The binder covers a mostly helical stretch near the N terminus of an archaeal tRNA adenosine deaminase, together with two neighbouring loops. Aromatic and aliphatic side chains run along this surface, with lysines and aspartates around them. All structures and binding effects described here are computed and still await experimental testing.

Target sequence: MFIIKIPPPKLFKYASLYKSMNEDLDHKYMRLAIEEAKISLQNGDYPVGAVLVINDKITGKKRNCLHSKEDWASHAESMLIRENSKLIKSYIKNDLSDVILYTTLEPCLMCLGTSVLHRISKIVYACPDPHGGATKINPKELTDWYVRKWPEIKGGLYKEEVYDLMIDFMKKQNTKVWDKIRVLYEDMNSKW

Starting minibinder, 86 residues: MKFTEEDKEIITGFMDSYLAIVELAAAGEEEKITPEMEARADGWIKRLLAAEHYDDVAAIVKRLMRYSAKGNRAAYEKLLKELREQ

Co-folded model of the target and the binder:
Amino acid sequence: MFIIKIPPPKLFKYASLYKSMNEDLDHKYMRLAIEEAKISLQNGDYPVGAVLVINDKITGKKRNCLHSKEDWASHAESMLIRENSKLIKSYIKNDLSDVILYTTLEPCLMCLGTSVLHRISKIVYACPDPHGGATKINPKELTDWYVRKWPEIKGGLYKEEVYDLMIDFMKKQNTKVWDKIRVLYEDMNSKW
Amino acid sequence: MKFTEEDKEIITGFMDSYLAIVELAAAGEEEKITPEMEARADGWIKRLLAAEHYDDVAAIVKRLMRYSAKGNRAAYEKLLKELREQ
């Protein structure tokens, strides 16, 4: 056995270092997801970017596209996960899974469900989504299977930067639908 | 990414110093962890944190630490072999 389950005092430096490295890498991968979101914004698309990391190796990046198919379920997150389905399953079968999804916006119900089915171990998102975000679902209201498979969820990393991207996009749409959604975002931001 | 020789030295030096301490602690032999071992470990931690390619080096070190924690010797040794043969 290489590592003890409860570190004695002499190992506190390593627990601290491990936590710090995780935080440093979360920043790195979220920056990459934000760069994808910025490209979408520049192209006039909904500014969501996502990065999939398996065992601390980037396996894919995706962003929303203006010319997306006529498919309301074609989200950057779900597409990225599904495109890497075979690879994810191979890591899960070998018990090597540390599969982390980084996304700029709080995942919706579909993307959260896609993540659970693919055994994503952690979701890191930047900006909460007061319109379509689903991460506040309590898996104890579902089944034991969902409780066992529920990812660790961490939000808020770079939330204000991504909020600004979202507001910029919504103002440019100049429609009643996007204006109503923008008010939800502005109400959320007023409480930060 | 292709690691430099310094990157490889940091990864292997850190892991050697880390495992030497962790294995003694896990065996209940903490009294055998000398100040010299701790100073060497602190030196490798400092080099790791100051590495030019820190993000890539930290990712490998984190994977090795995780495989070690899970007792996954095959994955651990495979990753080390890939690093050496790069």

At the start, the binder's first two helices gather around target Y14 and L17. Its third helix follows target Y18, M21 and L25 and reaches the loops carrying target D56 and D98. Each step is compared with the reference, the best design up to that point.

## Step 1: R66K

With R66K, predicted binding goes up. On binder helix 3, the arginine hydrogen-bonds to target N55 and forms salt bridges with target D56 and D98. Lysine keeps only the D98 bridge, while binder N72 gains contact with target L96. The smaller cation may let this end of the binder settle better. K66 is carried forward.

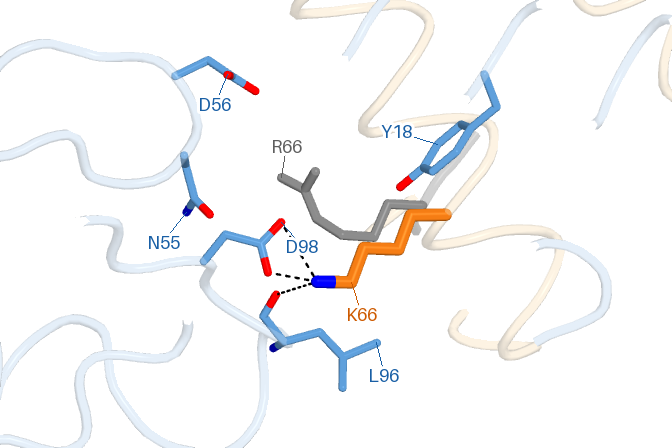
R66K, with the old side chain gray, the new one orange, and target Y18, N55, D56, L96 and D98 blue. Throughout, dashed lines are the polar contacts of just the one model drawn; the description keeps to bonds found in a majority of the models.

## Step 2: Y18I and D42Y

The Y18I, D42Y variant is predicted to bind far less strongly than the reference. It has no reliable modelled placement. In the reference, binder Y18 on helix 1 lies against target F2 and Y14, and binder D42 on helix 2 pairs with target K13. Losing either the ring or the charge could be responsible, and both mutations are dropped.

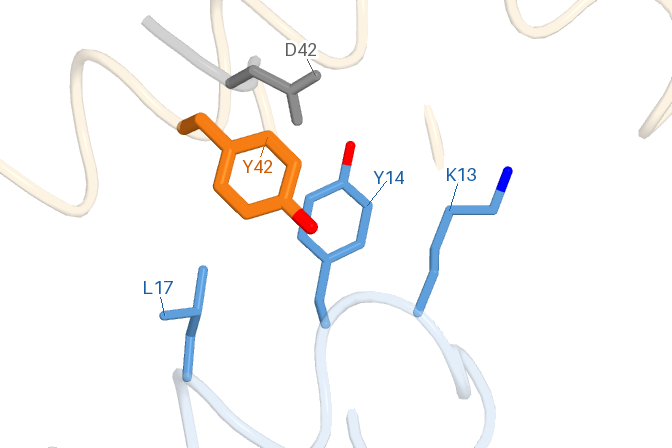
D42Y beside target K13, Y14 and L17.

## Step 3: M65V

Predicted affinity for M65V is severely compromised. Both side chains touch target Y18 from helix 3, but nearby contacts shift and binder E38 loses its salt bridge to target K10. Valine is shorter and less suited to a helix, which may matter, although the contacts do not fully explain so large a loss. M65 stays.

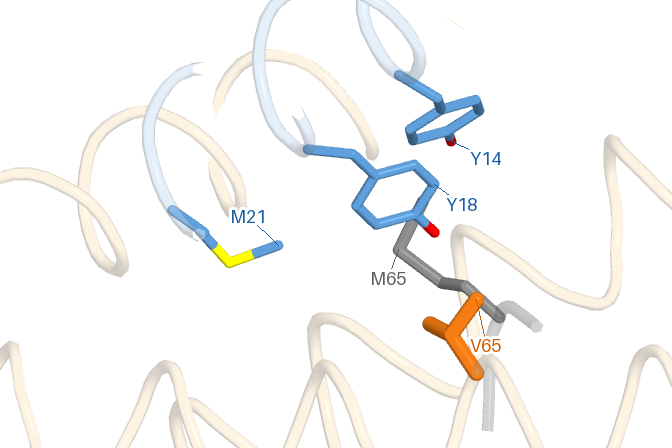
M65V with target Y14, Y18 and M21.

## Step 4: V61Y

The computed verdict on V61Y is a major setback. Binder V61 on helix 3 rests against target M21, whereas the variant cannot be placed with confidence. A site that accommodates valine probably lacks room for a phenol ring. V61 is retained.

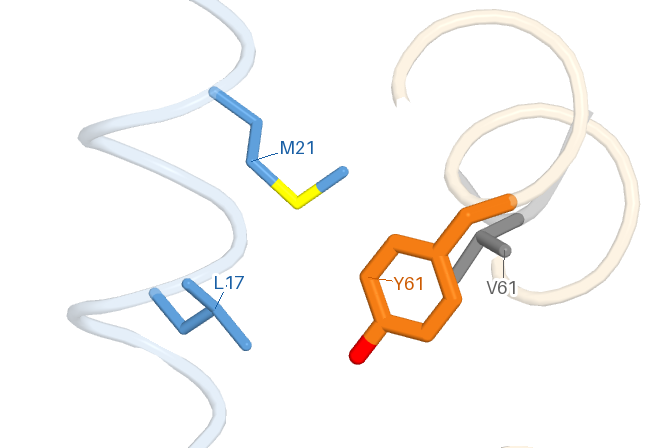
V61Y near target L17 and M21.

## Step 5: A41M

With A41M, modelled binding goes down sharply. Binder A41 on helix 2 only grazes target K13 and Y14, and methionine yields no dependable complex. Light contact need not mean spare room: alanine's small size may be what lets the helix approach. A41 stays.

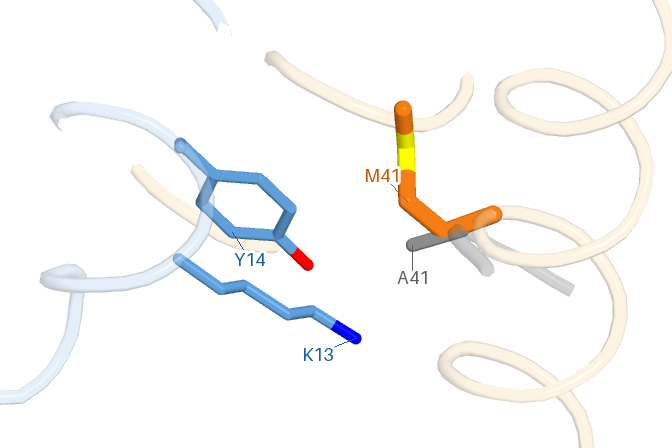
A41M next to target K13 and Y14.

## Step 6: I45A and N72L

In the predictions, the I45A, N72L variant seems to bind much less strongly than the reference. Its position on the target is uncertain. Binder I45 on helix 2 normally spans target K13, Y14 and L17, while the binder's loop residue N72 meets target L96. Alanine plausibly leaves a hydrophobic gap, but the two effects cannot be separated. Neither mutation is kept.

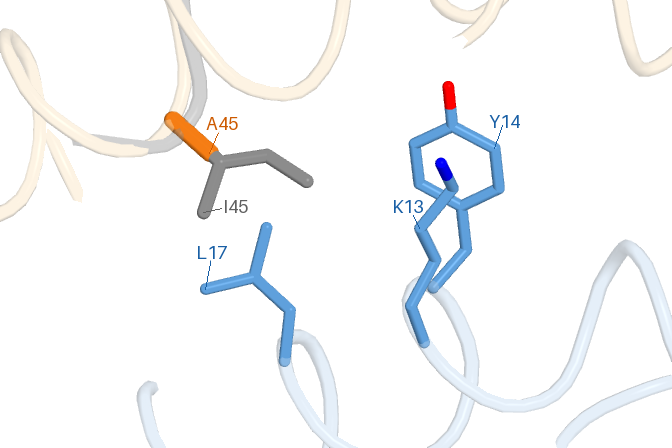
I45A, with the variant laid onto the earlier design's pose, beside target K13, Y14 and L17.

## Step 7: L49Q

Expected affinity for L49Q is essentially unaltered. Glutamine preserves the contact from helix 2 to target L17. Binder A59 also meets target L25, and binder R63 hydrogen-bonds to the backbone of target N55, without net benefit. The position appears to tolerate a polar side chain, but the reference keeps L49.

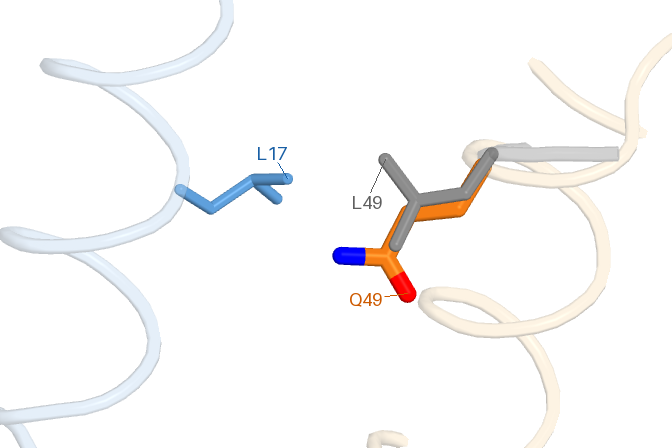
L49Q alongside target L17.

## Step 8: Y18F and D55P

Together, Y18F and D55P amount to a predicted improvement. Binder F18 still meets target F2 and Y14, so those contacts do not need the hydroxyl. Binder P55 touches target K28 as the aspartate does, and binder A59 gains target L25. Proline may steady the beginning of helix 3, though neither mutation is tested alone. Both are carried forward.

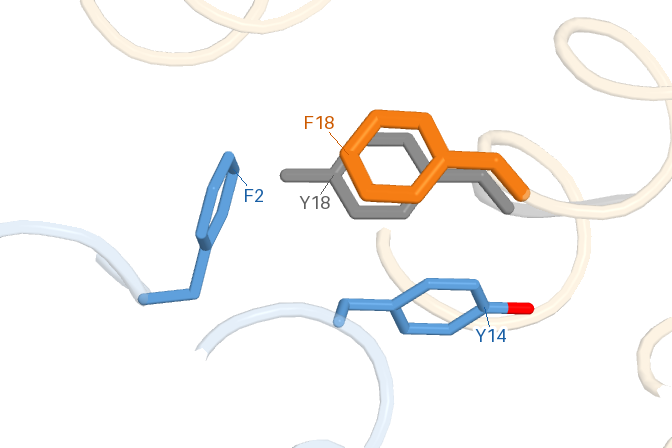
Y18F with target F2 and Y14.

## Step 9: K62V

With K62V, computed binding stays about level. On helix 3, lysine contacts target Y18, N22 and L25, with a hydrogen bond to N22 and a salt bridge to target D56. Valine gives up both polar bonds but adds target M21. Elsewhere, binder E38 and I45 lose target K13, and binder L48 loses target L17. Gains and losses seem to cancel, and K62 remains in the reference.

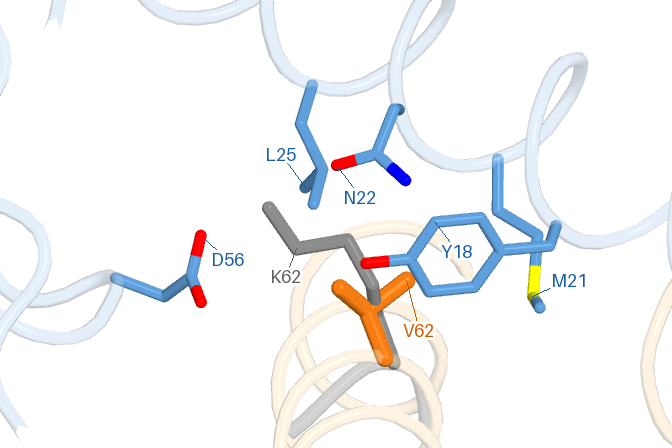
K62V among target Y18, M21, N22, L25 and D56.

## Step 10: F14A, E38Q and A58I

The F14A, E38Q, A58I variant is expected to bind far more weakly than the reference. No trustworthy arrangement emerges. F14A removes a helix 1 ring from target Y14 and L17, E38Q neutralizes the helix 2 partner of target K10 and K13, and A58I adds helix 3 bulk against target M21. Any of these could hurt, and all are discarded.

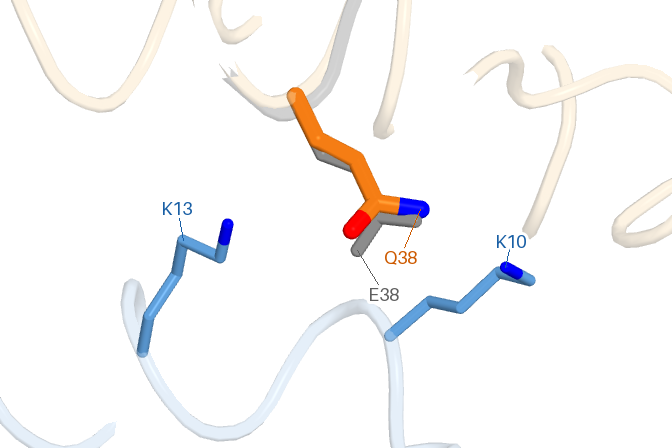
E38Q, with the variant laid onto the earlier design's pose, near target K10 and K13.

## Step 11: F18Y, K62L and K66R

Modelled affinity for F18Y, K62L and K66R together is roughly unaltered. Binder Y18 keeps target Y14 but loses F2. Binder L62 reaches target M21 while giving up target L25 and lysine's polar bonds. Binder R66 retains the bridge to target D98 and touches target Y18, but lacks lysine's hydrogen bond to the target L96 backbone. Opposing effects may be hidden here, and the reference is unchanged.

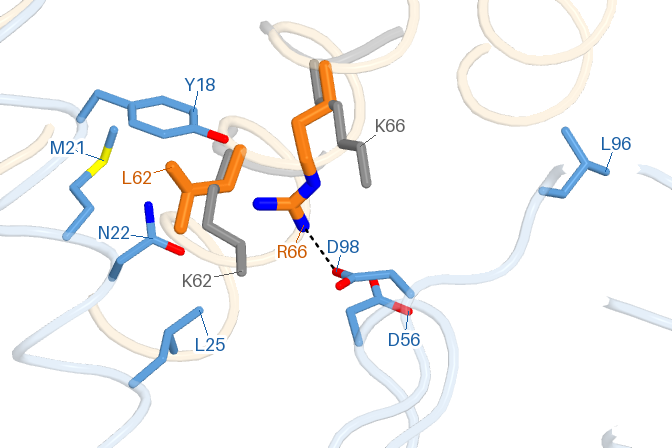
K62L and K66R with target Y18, M21, N22, L25, D56, L96 and D98.

## Step 12: K70R

The prediction for K70R is a setback. Either side chain, late in helix 3, leans on target L96, while the variant loses the contact between binder P55 and target K28. A small shift of the helix is possible, but the local contacts offer no explanation. K70 stays.

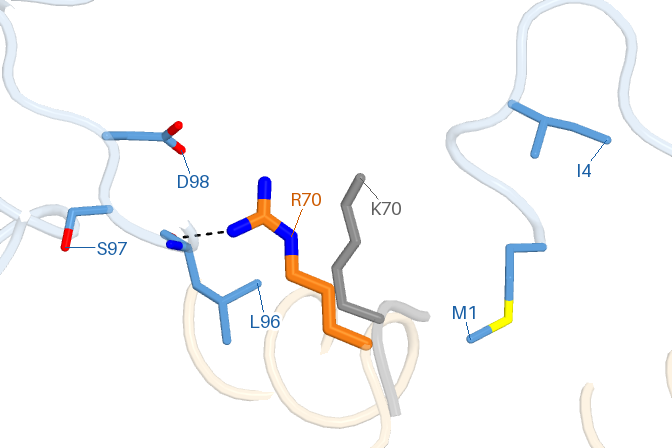
K70R near target M1, I4, L96, S97 and D98.

## Step 13: S17W, D56Q and K62Y

With S17W, D56Q and K62Y, predicted binding falls steeply. The variant has no convincing bound position. Tryptophan replaces a helix 1 serine that just brushes target Y14, while D56Q and K62Y remove charges paired with target K28 and target D56, respectively. Crowding and lost salt bridges are both plausible causes. None of the three is kept.

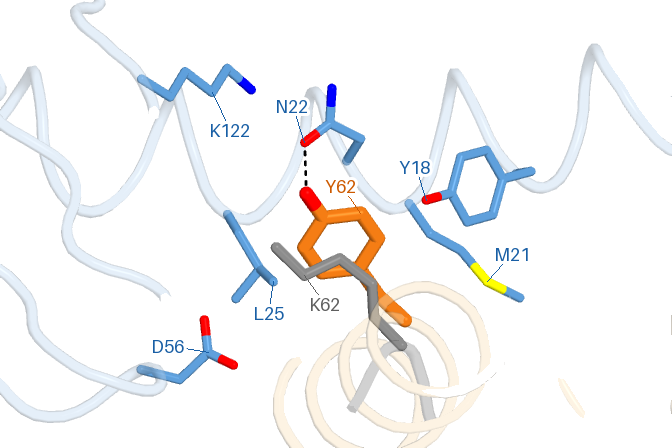
K62Y with target Y18, M21, N22, L25, D56 and K122.

## Step 14: S17A, G43A and K62V

As modelled, the S17A, G43A, K62V variant seems to bind more strongly than the reference. Binder V62 again covers target Y18, M21, N22 and L25, with the same losses elsewhere as in step 9. This time binder A41 gains target Y14 and binder L48 gains target M21. Neither new alanine makes a lasting target contact, yet K62V alone is neutral, so one or both probably help, perhaps by stabilizing their helices. All three are carried forward.

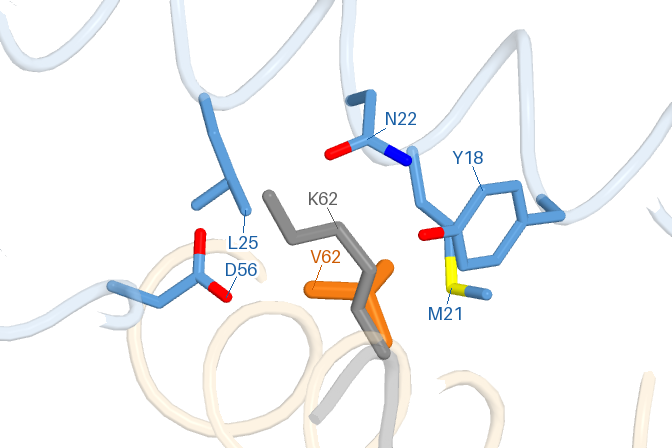
K62V beside target Y18, M21, N22, L25 and D56.

## Step 15: I45A and K66R

Computed affinity for I45A with K66R is compromised. Binder I45 lies against target Y14 and L17, whereas alanine scarcely reaches L17. Binder R66 keeps the bridge to target D98 but loses target Y18. Binder E38 regains target K13 and binder L49 meets target L17, while binder M65 loses target F2. The result fits both step 1's preference for lysine and step 6's loss with I45A, so either mutation may contribute. Both are dropped.

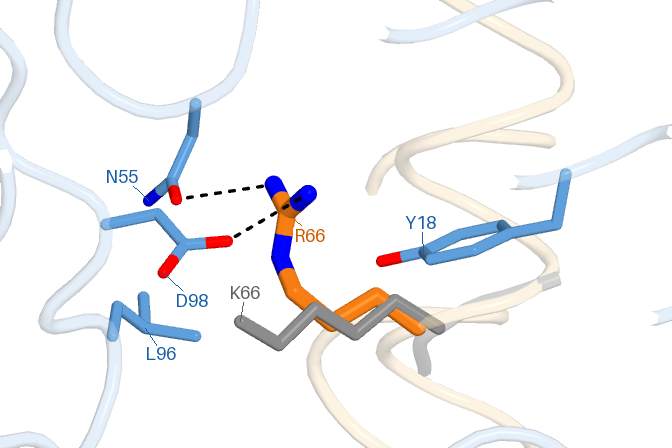
K66R with target Y18, N55, L96 and D98.

## The resulting design and what the target favors

The best design comes from step 14 and carries S17A, Y18F, G43A, D55P, K62V and R66K. It is predicted to bind far better than the start, with a confidently modelled interface.

Final sequence: MKFTEEDKEIITGFMDAFLAIVELAAAGEEEKITPEMEARADAWIKRLLAAEHYPDVAAIVVRLMKYSAKGNRAAYEKLLKELREQ

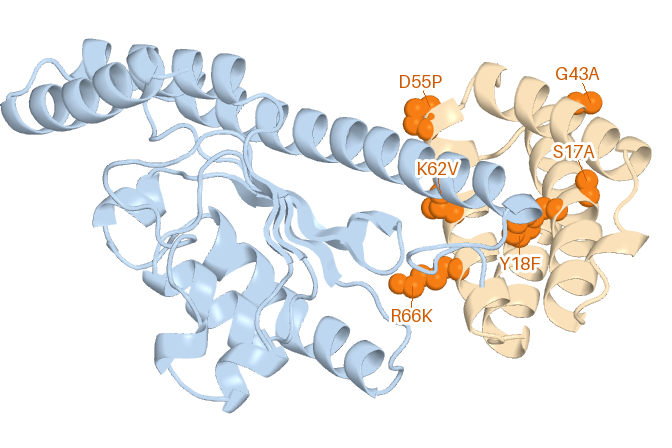
The final complex, with the target pale blue, the binder pale orange and side chains that differ from the start as orange spheres.

The predictions favor a closely fitted hydrophobic face. Binder F14, F18, I21 and I45 surround target Y14, with F14 and I45 extending to target L17, which argues for aromatic rings and full-sized aliphatic side chains there. Binder L48, A58, V61 and V62 enclose target M21, and binder M65 reaches target F2 and Y18. The binder does best with alanine at 41, valine at 61 and methionine at 65, while position 49 tolerates glutamine and 62 accepts lysine or valine.

Around that face, the favored design matches charges: binder E38, D42 and D56 meet target K10, K13 and K28, and binder R63 and K66 face the acidic loops. Lysine is preferred to arginine at binder positions 66 and 70. Binder A17, A43 and P55 are worth keeping, although their support comes only from combinations. The predictions argue against added bulk at binder positions 41 and 61, against valine at 65 and, less conclusively, against stripping the large hydrophobic side chains around target Y14 or neutralizing the binder's acids opposite the target's lysines.